# Designing an antibody Fv against a Cytophagales TPR repeat protein

The target is a TPR repeat protein from Cytophagales: MNSSRLNQLLKFLQEDPNDPFTIYALATEYKTHDASKSRMYFEKLLKDHPDYLPTYYHVAQLYMALGLKQQAEESFLKGIDLAKTQNNSLALRELQNAYNEFLFDDE

Starting Fv: VH: QVQLVQSGAEVKKPGASVKVSCKAFGYNFRKNTGHWVRQAPGQGLEWVGWIFPIIGFLNYAQKFQGRVTMTRDTSISTAYMELSRLRSDDTAVYYCARVSFRLKAFSIWGQGTMVTVSS VL: DIQMTQSPSSVSASVGDRVTIACRASESDKIRINWYQQRPGKAPQLLIYAASNLKSGVPSRFSGSGSGTDFTLTINSLQPEDFATYYCQQMGESFSTFGGGTKLEIK

Every structure and binding outcome described here is computed rather than measured.

## Contacts around target Ala65

The first mutant combines heavy-chain p.Phe101Leu with light-chain p.Ser94Ala (numbering is sequential along each chain). Phe101 rests against target Ala65, Leu66 and Gly67, while Ser94 hydrogen-bonds to target Ser36. Basically, the pair pushes predicted binding downward, and the starting Fv remains the working design. Leu101 only grazes target Met64 and Gly67, and Ala94 has no hydroxyl to offer. Either loss could be responsible.

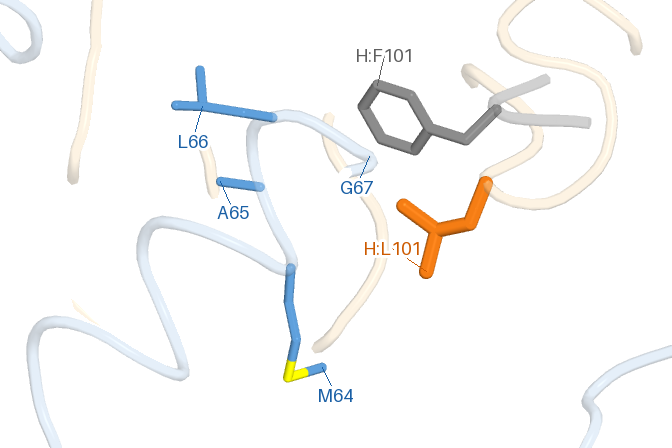
Heavy-chain p.Phe101Leu, with the old side chain gray, the new one orange and target Met64 through Gly67 blue. The close-ups each come from a single predicted structure, whose polar contacts are dashed; the discussion ignores those that don't recur across predictions.

Heavy-chain p.Thr33Phe/p.Phe52Tyr changes a threonine hydrogen-bonded to the backbone of target Ala65 and a phenylalanine lying over target Gln61, Met64 and Ala65. According to the prediction, this mutant binds far worse than the working design. It cannot be placed reliably on the target, so its contacts are unknown. There may be little room for added bulk against this helix.

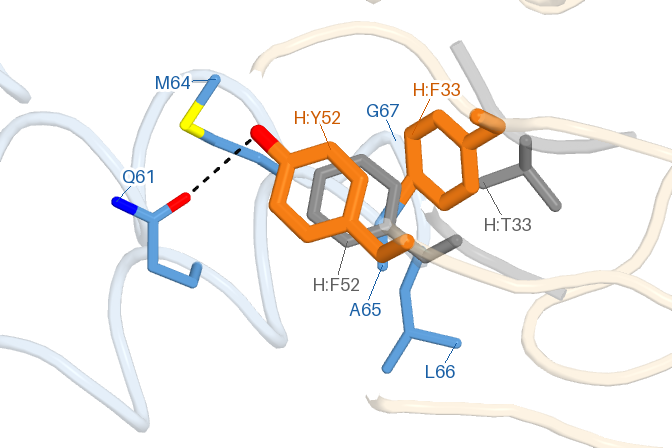
Heavy-chain p.Thr33Phe/p.Phe52Tyr beside target Gln61, Met64, Ala65 and Leu66.

## The acidic tail and the surface facing CDR-H2

In heavy-chain p.Asn32Thr/p.Phe57Asn/p.Ser100Ile, the original Asn32 hydrogen-bonds to target Asp106, Phe57 nestles among target Lys31, Ala35, Phe42, Gln61 and Leu62, and Ser100 brushes target Glu107. The modelled interaction loses a great deal of strength against the working design. No dependable binding orientation emerges. Removing a well-surrounded aromatic ring is a plausible cause, though the other mutations may contribute.

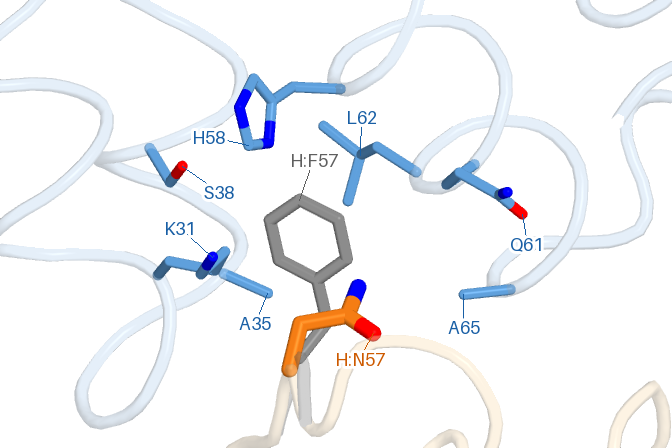
Heavy-chain p.Phe57Asn, laid onto the earlier design's pose, near target Lys31, Ala35, Gln61 and Leu62.

Heavy-chain p.Asn28Tyr/p.Gly56Trp replaces an asparagine that makes a backbone hydrogen bond to target Asp106 and a glycine that skims target Lys31 and Thr32. With these mutations, the prediction suggests, the Fv may well bind far less avidly. The complex is too uncertain to read, but the large rings may crowd the interface or distort their loops.

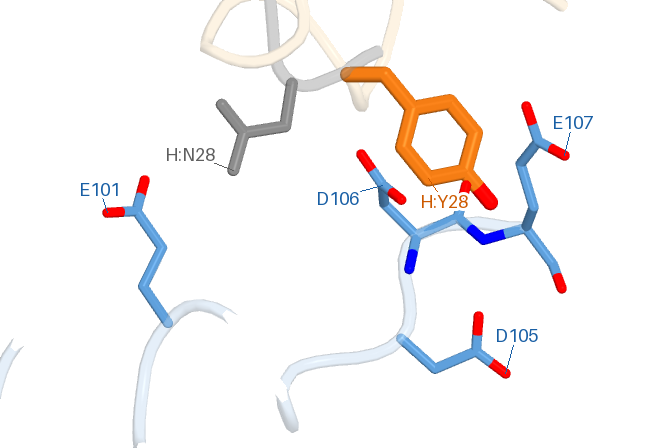
Heavy-chain p.Asn28Tyr, superimposed on the earlier design's pose, near target Glu101 and Asp105 through Glu107.

Heavy-chain p.Ile55Glu/p.Leu58Ile/p.Phe101Leu alters three hydrophobic residues. Ile55 leans on target Lys31 and Gln61. Leu58 touches target Thr32 and His33 and pairs its backbone with that of target Ala35, while Phe101 covers target Ala65 through Gly67. Predicted binding with these mutations improves greatly, and this mutant becomes the working design.

Glu55 keeps the isoleucine's neighbors, reaches target Tyr57, forms a salt bridge with target Lys31 and hydrogen-bonds to target His58. Ile58 pairs its backbone with both target Lys31 and Ala35. Leu101 makes a backbone hydrogen bond to target Glu107, although heavy-chain Asn28 loses its bond to target Asp106. A carboxylate beside a lysine and a histidine is an attractive explanation, but its effect is not isolated. Leu101 also appears in the weaker first mutant, so it may simply be tolerated here.

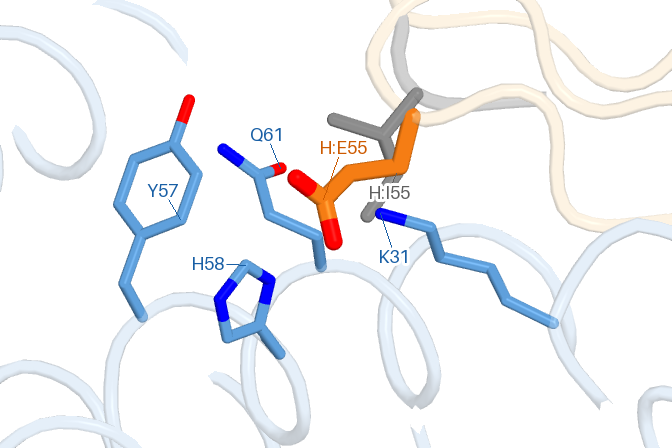
Heavy-chain p.Ile55Glu among target Lys31, Tyr57, His58 and Gln61.

## Target Ser36 and the turn at Gly67

Heavy-chain p.Thr33Leu comes with light-chain p.Ser94Pro. Thr33 bonds to the backbone of target Ala65, and Ser94 at this stage only skirts target Ser36 and Leu66. Of the two, the working design and this mutant, the better predicted binder is the working design. Leu33 meets target Ala65 without a hydrogen bond, and Pro94 sits against target Ser36. Heavy-chain Lys31, Trp50 and Phe57 each lose some packing, suggesting that the mutations disturb how the Fv seats.

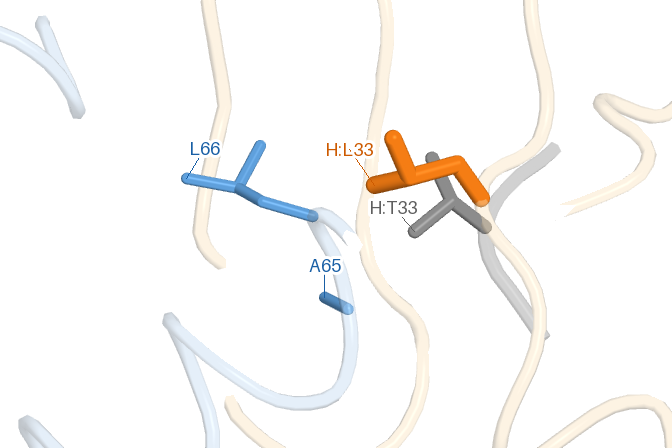
Heavy-chain p.Thr33Leu next to target Ala65 and Leu66.

Heavy-chain p.Val99Leu/p.Lys104Arg falls in CDR-H3, where Val99 has no consistent target contact and Lys104 just reaches target Gly67. Basically, the pair pushes computed binding upward, and both mutations join the working design. Arg104 lies against target Gly67 and Leu68, while Leu99 lightly touches target Ala65 through Gly67. Elsewhere in the heavy chain, Asn28 recovers its bond to target Asp106, Arg30 settles against target Glu101, and Leu101 reaches target Lys69. The slightly larger side chains probably fill space around the turn without changing the charge, though their shares cannot be separated.

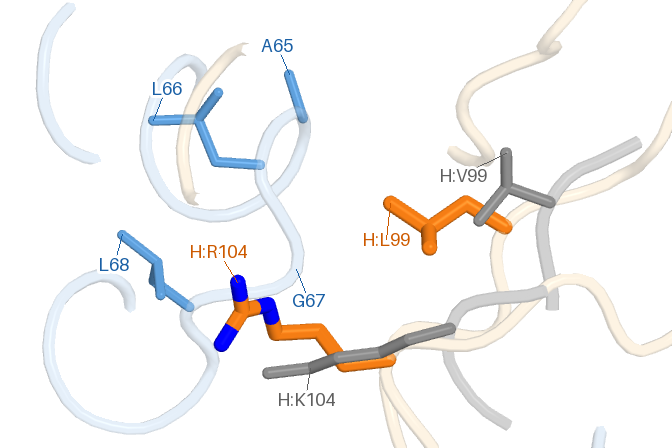
Heavy-chain p.Val99Leu/p.Lys104Arg alongside target Ala65 through Leu68.

Heavy-chain p.Gly56Leu is paired with light-chain p.Ser94Ala. Gly56 skims target Lys31 and Thr32, and Ser94 again hydrogen-bonds to target Ser36. According to the prediction, the mutant binds worse than the working design. Leu56 contacts target Thr32 and Ala94 contacts target Ser36, but the hydrogen bond is gone, as is some packing by heavy-chain Arg30, Ile54 and Phe57. The missing hydroxyl, a strained CDR-H2 loop or both could account for the decline.

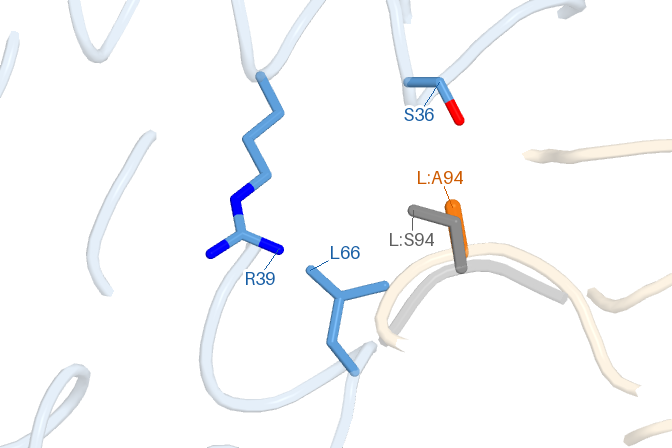
Light-chain p.Ser94Ala near target Ser36, Arg39 and Leu66.

## CDR-H1 against the acidic tail

In heavy-chain p.Asn32Arg/p.Gly34Ile/p.Gly56Leu, the outgoing Asn32 now only grazes target Asp106, Gly34 has no lasting target contact, and Gly56 brushes target Lys31 and Thr32. The predicted interaction loses strength against the working design. Arg32 forms salt bridges with target Asp105 and Glu107, Leu56 meets target Thr32, and Ile34 finds no partner. However, heavy-chain Asn28 loses its bonds to target Glu101 and Asp106, and heavy-chain Arg30 its packing against that glutamate. The new salt bridges may not repay what is displaced.

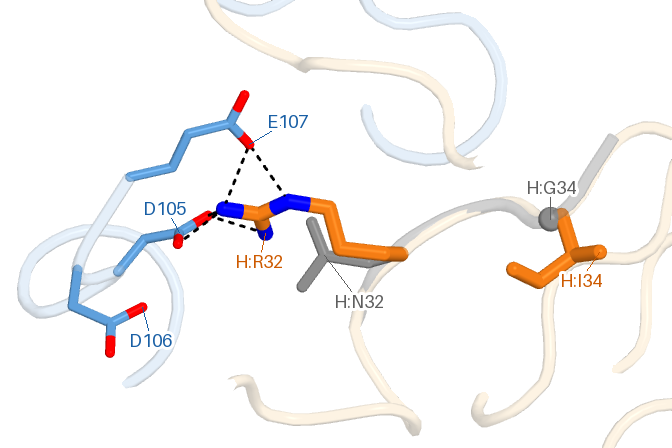
Heavy-chain p.Asn32Arg/p.Gly34Ile with target Asp105, Asp106 and Glu107.

Heavy-chain p.Asn32Arg returns with light-chain p.Phe95Asp. Both original residues make glancing contacts, Asn32 with target Asp106 and Phe95 with target Ser36. With this pair, the modelled Fv may well bind less avidly. Arg32 bridges to target Asp105 and heavy-chain Lys31 to target Glu101, while Asp95 has no regular contact. The same heavy-chain Asn28 and Arg30 interactions disappear as before, which suggests that Arg32 rearranges the loop's hold on the tail.

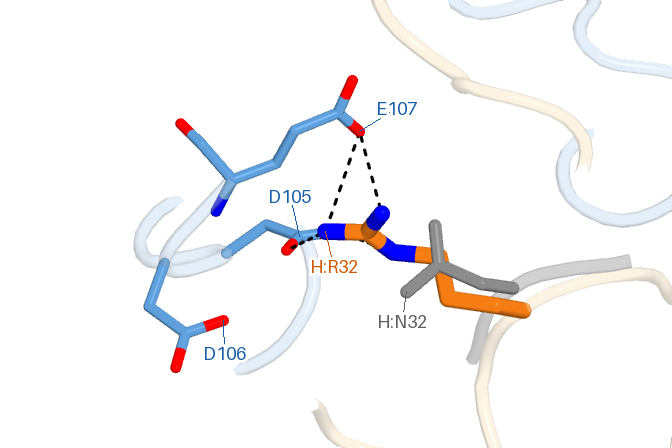
Heavy-chain p.Asn32Arg facing target Asp105 through Glu107.

## The aromatic core and its flanking loops

Heavy-chain p.Thr33Glu/p.Phe57Glu/p.Arg104Gln replaces the threonine bonded to target Ala65, the phenylalanine beside target Phe42 and Leu62, and the arginine on target Gly67 and Leu68. Binding with these mutations is expected to worsen sharply. The mutant has no trustworthy placement. Burying carboxylates near a backbone carbonyl and hydrophobic side chains would probably be costly.

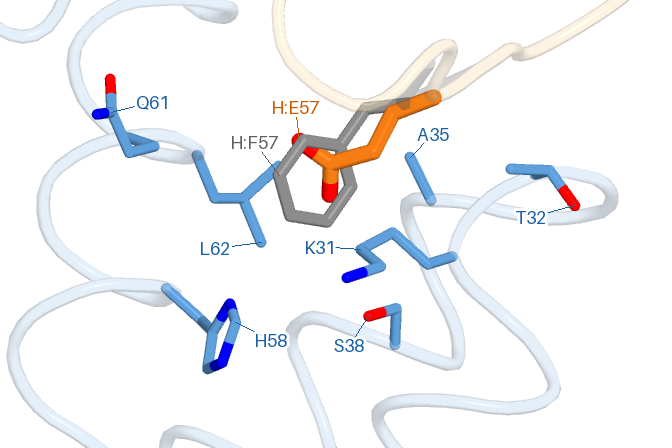
Heavy-chain p.Phe57Glu, overlaid on the earlier design's pose, near target Lys31, Ala35, Gln61 and Leu62.

Heavy-chain p.Phe52Ile/p.Gly56Glu changes the ring over target Gln61, Met64 and Ala65 and the glycine near target Lys31 and Thr32. Between the working design and this mutant, the better computed binder is by far the working design. Ile52 touches target Leu62 and Ala65 but leaves Gln61 and Met64, and heavy-chain Lys31 also loses that methionine. Glu56 forms no salt bridge with target Lys31. Poorer coverage of the helix may matter, as may the loss of glycine's backbone freedom.

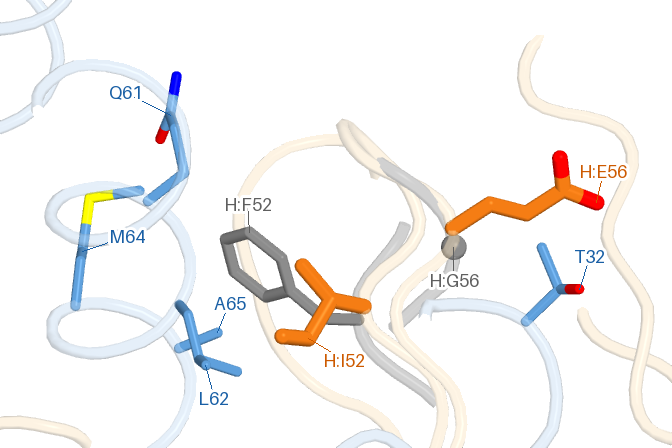
Heavy-chain p.Phe52Ile/p.Gly56Glu with target Thr32, Gln61, Leu62, Met64 and Ala65.

In heavy-chain p.Trp50Glu/p.Arg102His, the original tryptophan spans target Ala35, Ala65 and Leu66, and the arginine scarcely meets target Glu107. Basically, the pair pushes predicted binding steeply downward. The resulting geometry is too uncertain to assign contacts. The likelier cause is the exchange of a broad indole for a charge on a nonpolar patch.

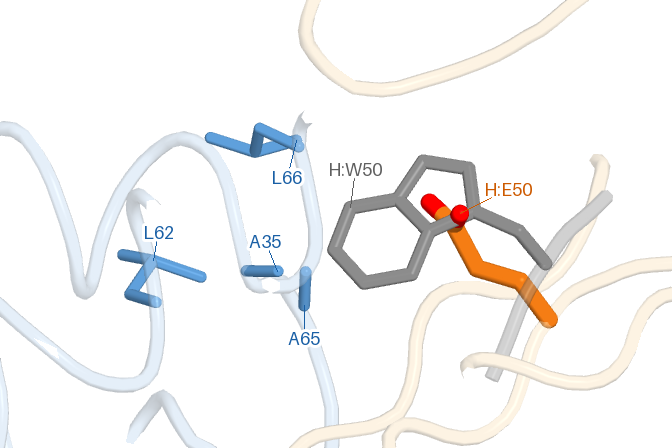
Heavy-chain p.Trp50Glu near target Ala35, Leu62, Ala65 and Leu66.

Heavy-chain p.Lys31His/p.Leu101Asn acts beside the core. Lys31 lies along target Met64 and Glu101 and bonds to the backbones of target Glu101 and Phe104. Leu101 contacts target Gly67, Lys69 and Phe102, with a backbone bond to target Glu107. According to the prediction, this mutant binds worse than the working design. His31 retains packing and bonds to target Glu101, but loses lysine's backbone interactions. Asn101 makes only marginal contacts, and heavy-chain Asn28 loses its bonds. Both lysine's reach and leucine's nonpolar surface may be missed.

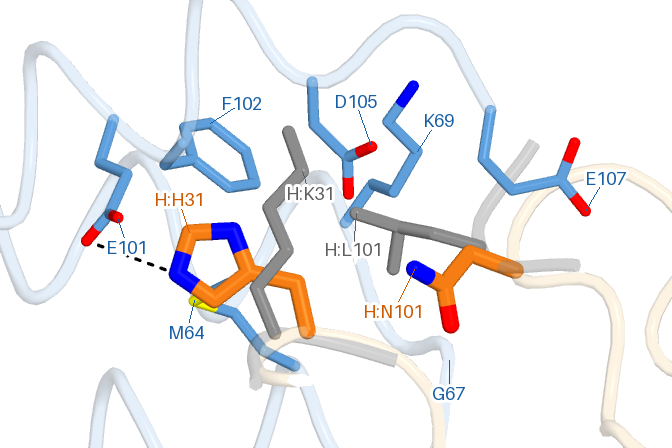
Heavy-chain p.Lys31His/p.Leu101Asn among target Met64, Gly67, Lys69, Glu101 and Phe102.

Heavy-chain p.Phe52Leu/p.Leu101Gln/p.Arg104Leu replaces the ring on target Gln61, Met64 and Ala65, the leucine on target Gly67, Lys69 and Phe102, and the arginine on target Gly67 and Leu68. The computed interaction loses strength against the working design. Leu52 and Gln101 pack only against target Ala65, although Gln101 keeps the backbone bond to target Glu107, and Leu104 hardly reaches the turn. Heavy-chain Lys31 trades its bond to target Phe104 for a salt bridge with target Asp105. Thinner packing at the mutated sites is a likely explanation.

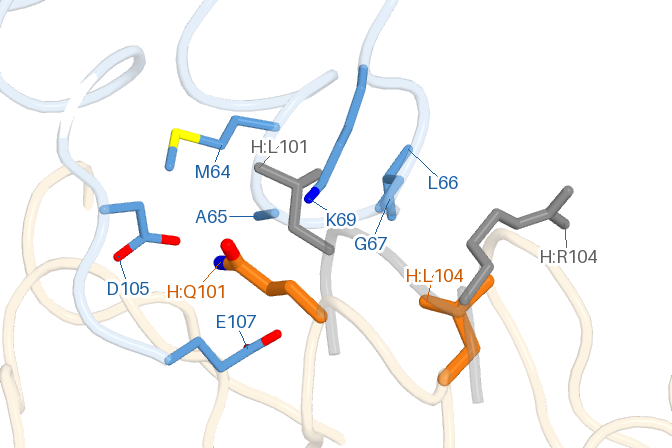
Heavy-chain p.Leu101Gln/p.Arg104Leu near target Ala65, Gly67, Lys69 and Glu107.

Heavy-chain p.Phe57Met/p.Ser100Met changes the ring among target Lys31, Ala35, Phe42, Gln61 and Leu62, and a serine now hydrogen-bonded to target Glu107. With these methionines, the prediction is that the Fv may well bind less avidly. Met57 keeps part of the site but misses target Ala35 and Phe42, while Met100 touches target Glu107 without the hydrogen bond. Hydrophobicity alone may not replace the ring's shape or the serine's hydroxyl.

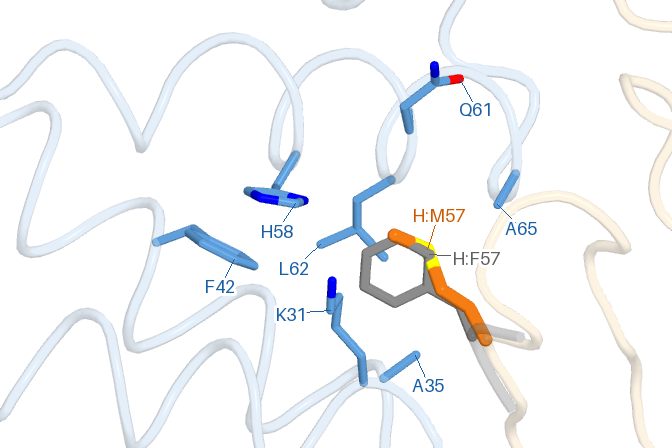
Heavy-chain p.Phe57Met among target Lys31, Ala35, Phe42, Gln61 and Leu62.

## The interface as a whole

The best design carries heavy-chain p.Ile55Glu/p.Leu58Ile/p.Val99Leu/p.Phe101Leu/p.Lys104Arg with an unchanged light chain. It is predicted to bind far better than the starting Fv, through a confidently modelled interface.

Its sequence: VH: QVQLVQSGAEVKKPGASVKVSCKAFGYNFRKNTGHWVRQAPGQGLEWVGWIFPIEGFINYAQKFQGRVTMTRDTSISTAYMELSRLRSDDTAVYYCARLSLRLRAFSIWGQGTMVTVSS VL: DIQMTQSPSSVSASVGDRVTIACRASESDKIRINWYQQRPGKAPQLLIYAASNLKSGVPSRFSGSGSGTDFTLTINSLQPEDFATYYCQQMGESFSTFGGGTKLEIK

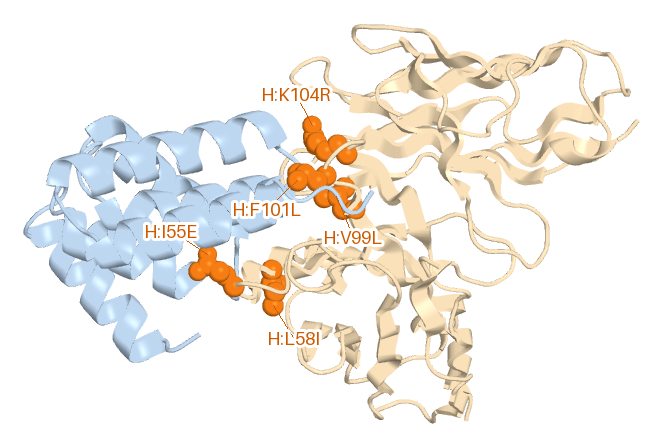
The whole final complex, with the target pale blue, the Fv pale orange and side chains that differ from the start as orange spheres.

The predictions favor an aromatic core of heavy-chain Trp50, Phe52 and Phe57 over target Ala35 and the helix from Gln61 to Leu66, with small, polar heavy-chain Thr33 bonding to that helix. Beside it, they favor an acid at heavy-chain position 55 facing target Lys31 and His58, glycine at heavy-chain 56, and backbone pairing through heavy-chain Ile58.

Around the turn at target Gly67, the preferred heavy-chain combination is Leu99, Leu101 and Arg104. The target's acidic end is held by basic heavy-chain Arg30, Lys31 and Arg98, with hydrogen bonds from heavy-chain Asn28 and Ser100. Light-chain Glu93 and Ser94 supply a carboxylate for target Arg39 and a hydroxyl for target Ser36.

The predictions disfavor charged or smaller residues in the aromatic core, bulk at heavy-chain positions 33 and 56, and new salt bridges that displace existing hydrogen bonds. Because every mutant combines mutations, each of these single-position preferences remains an inference.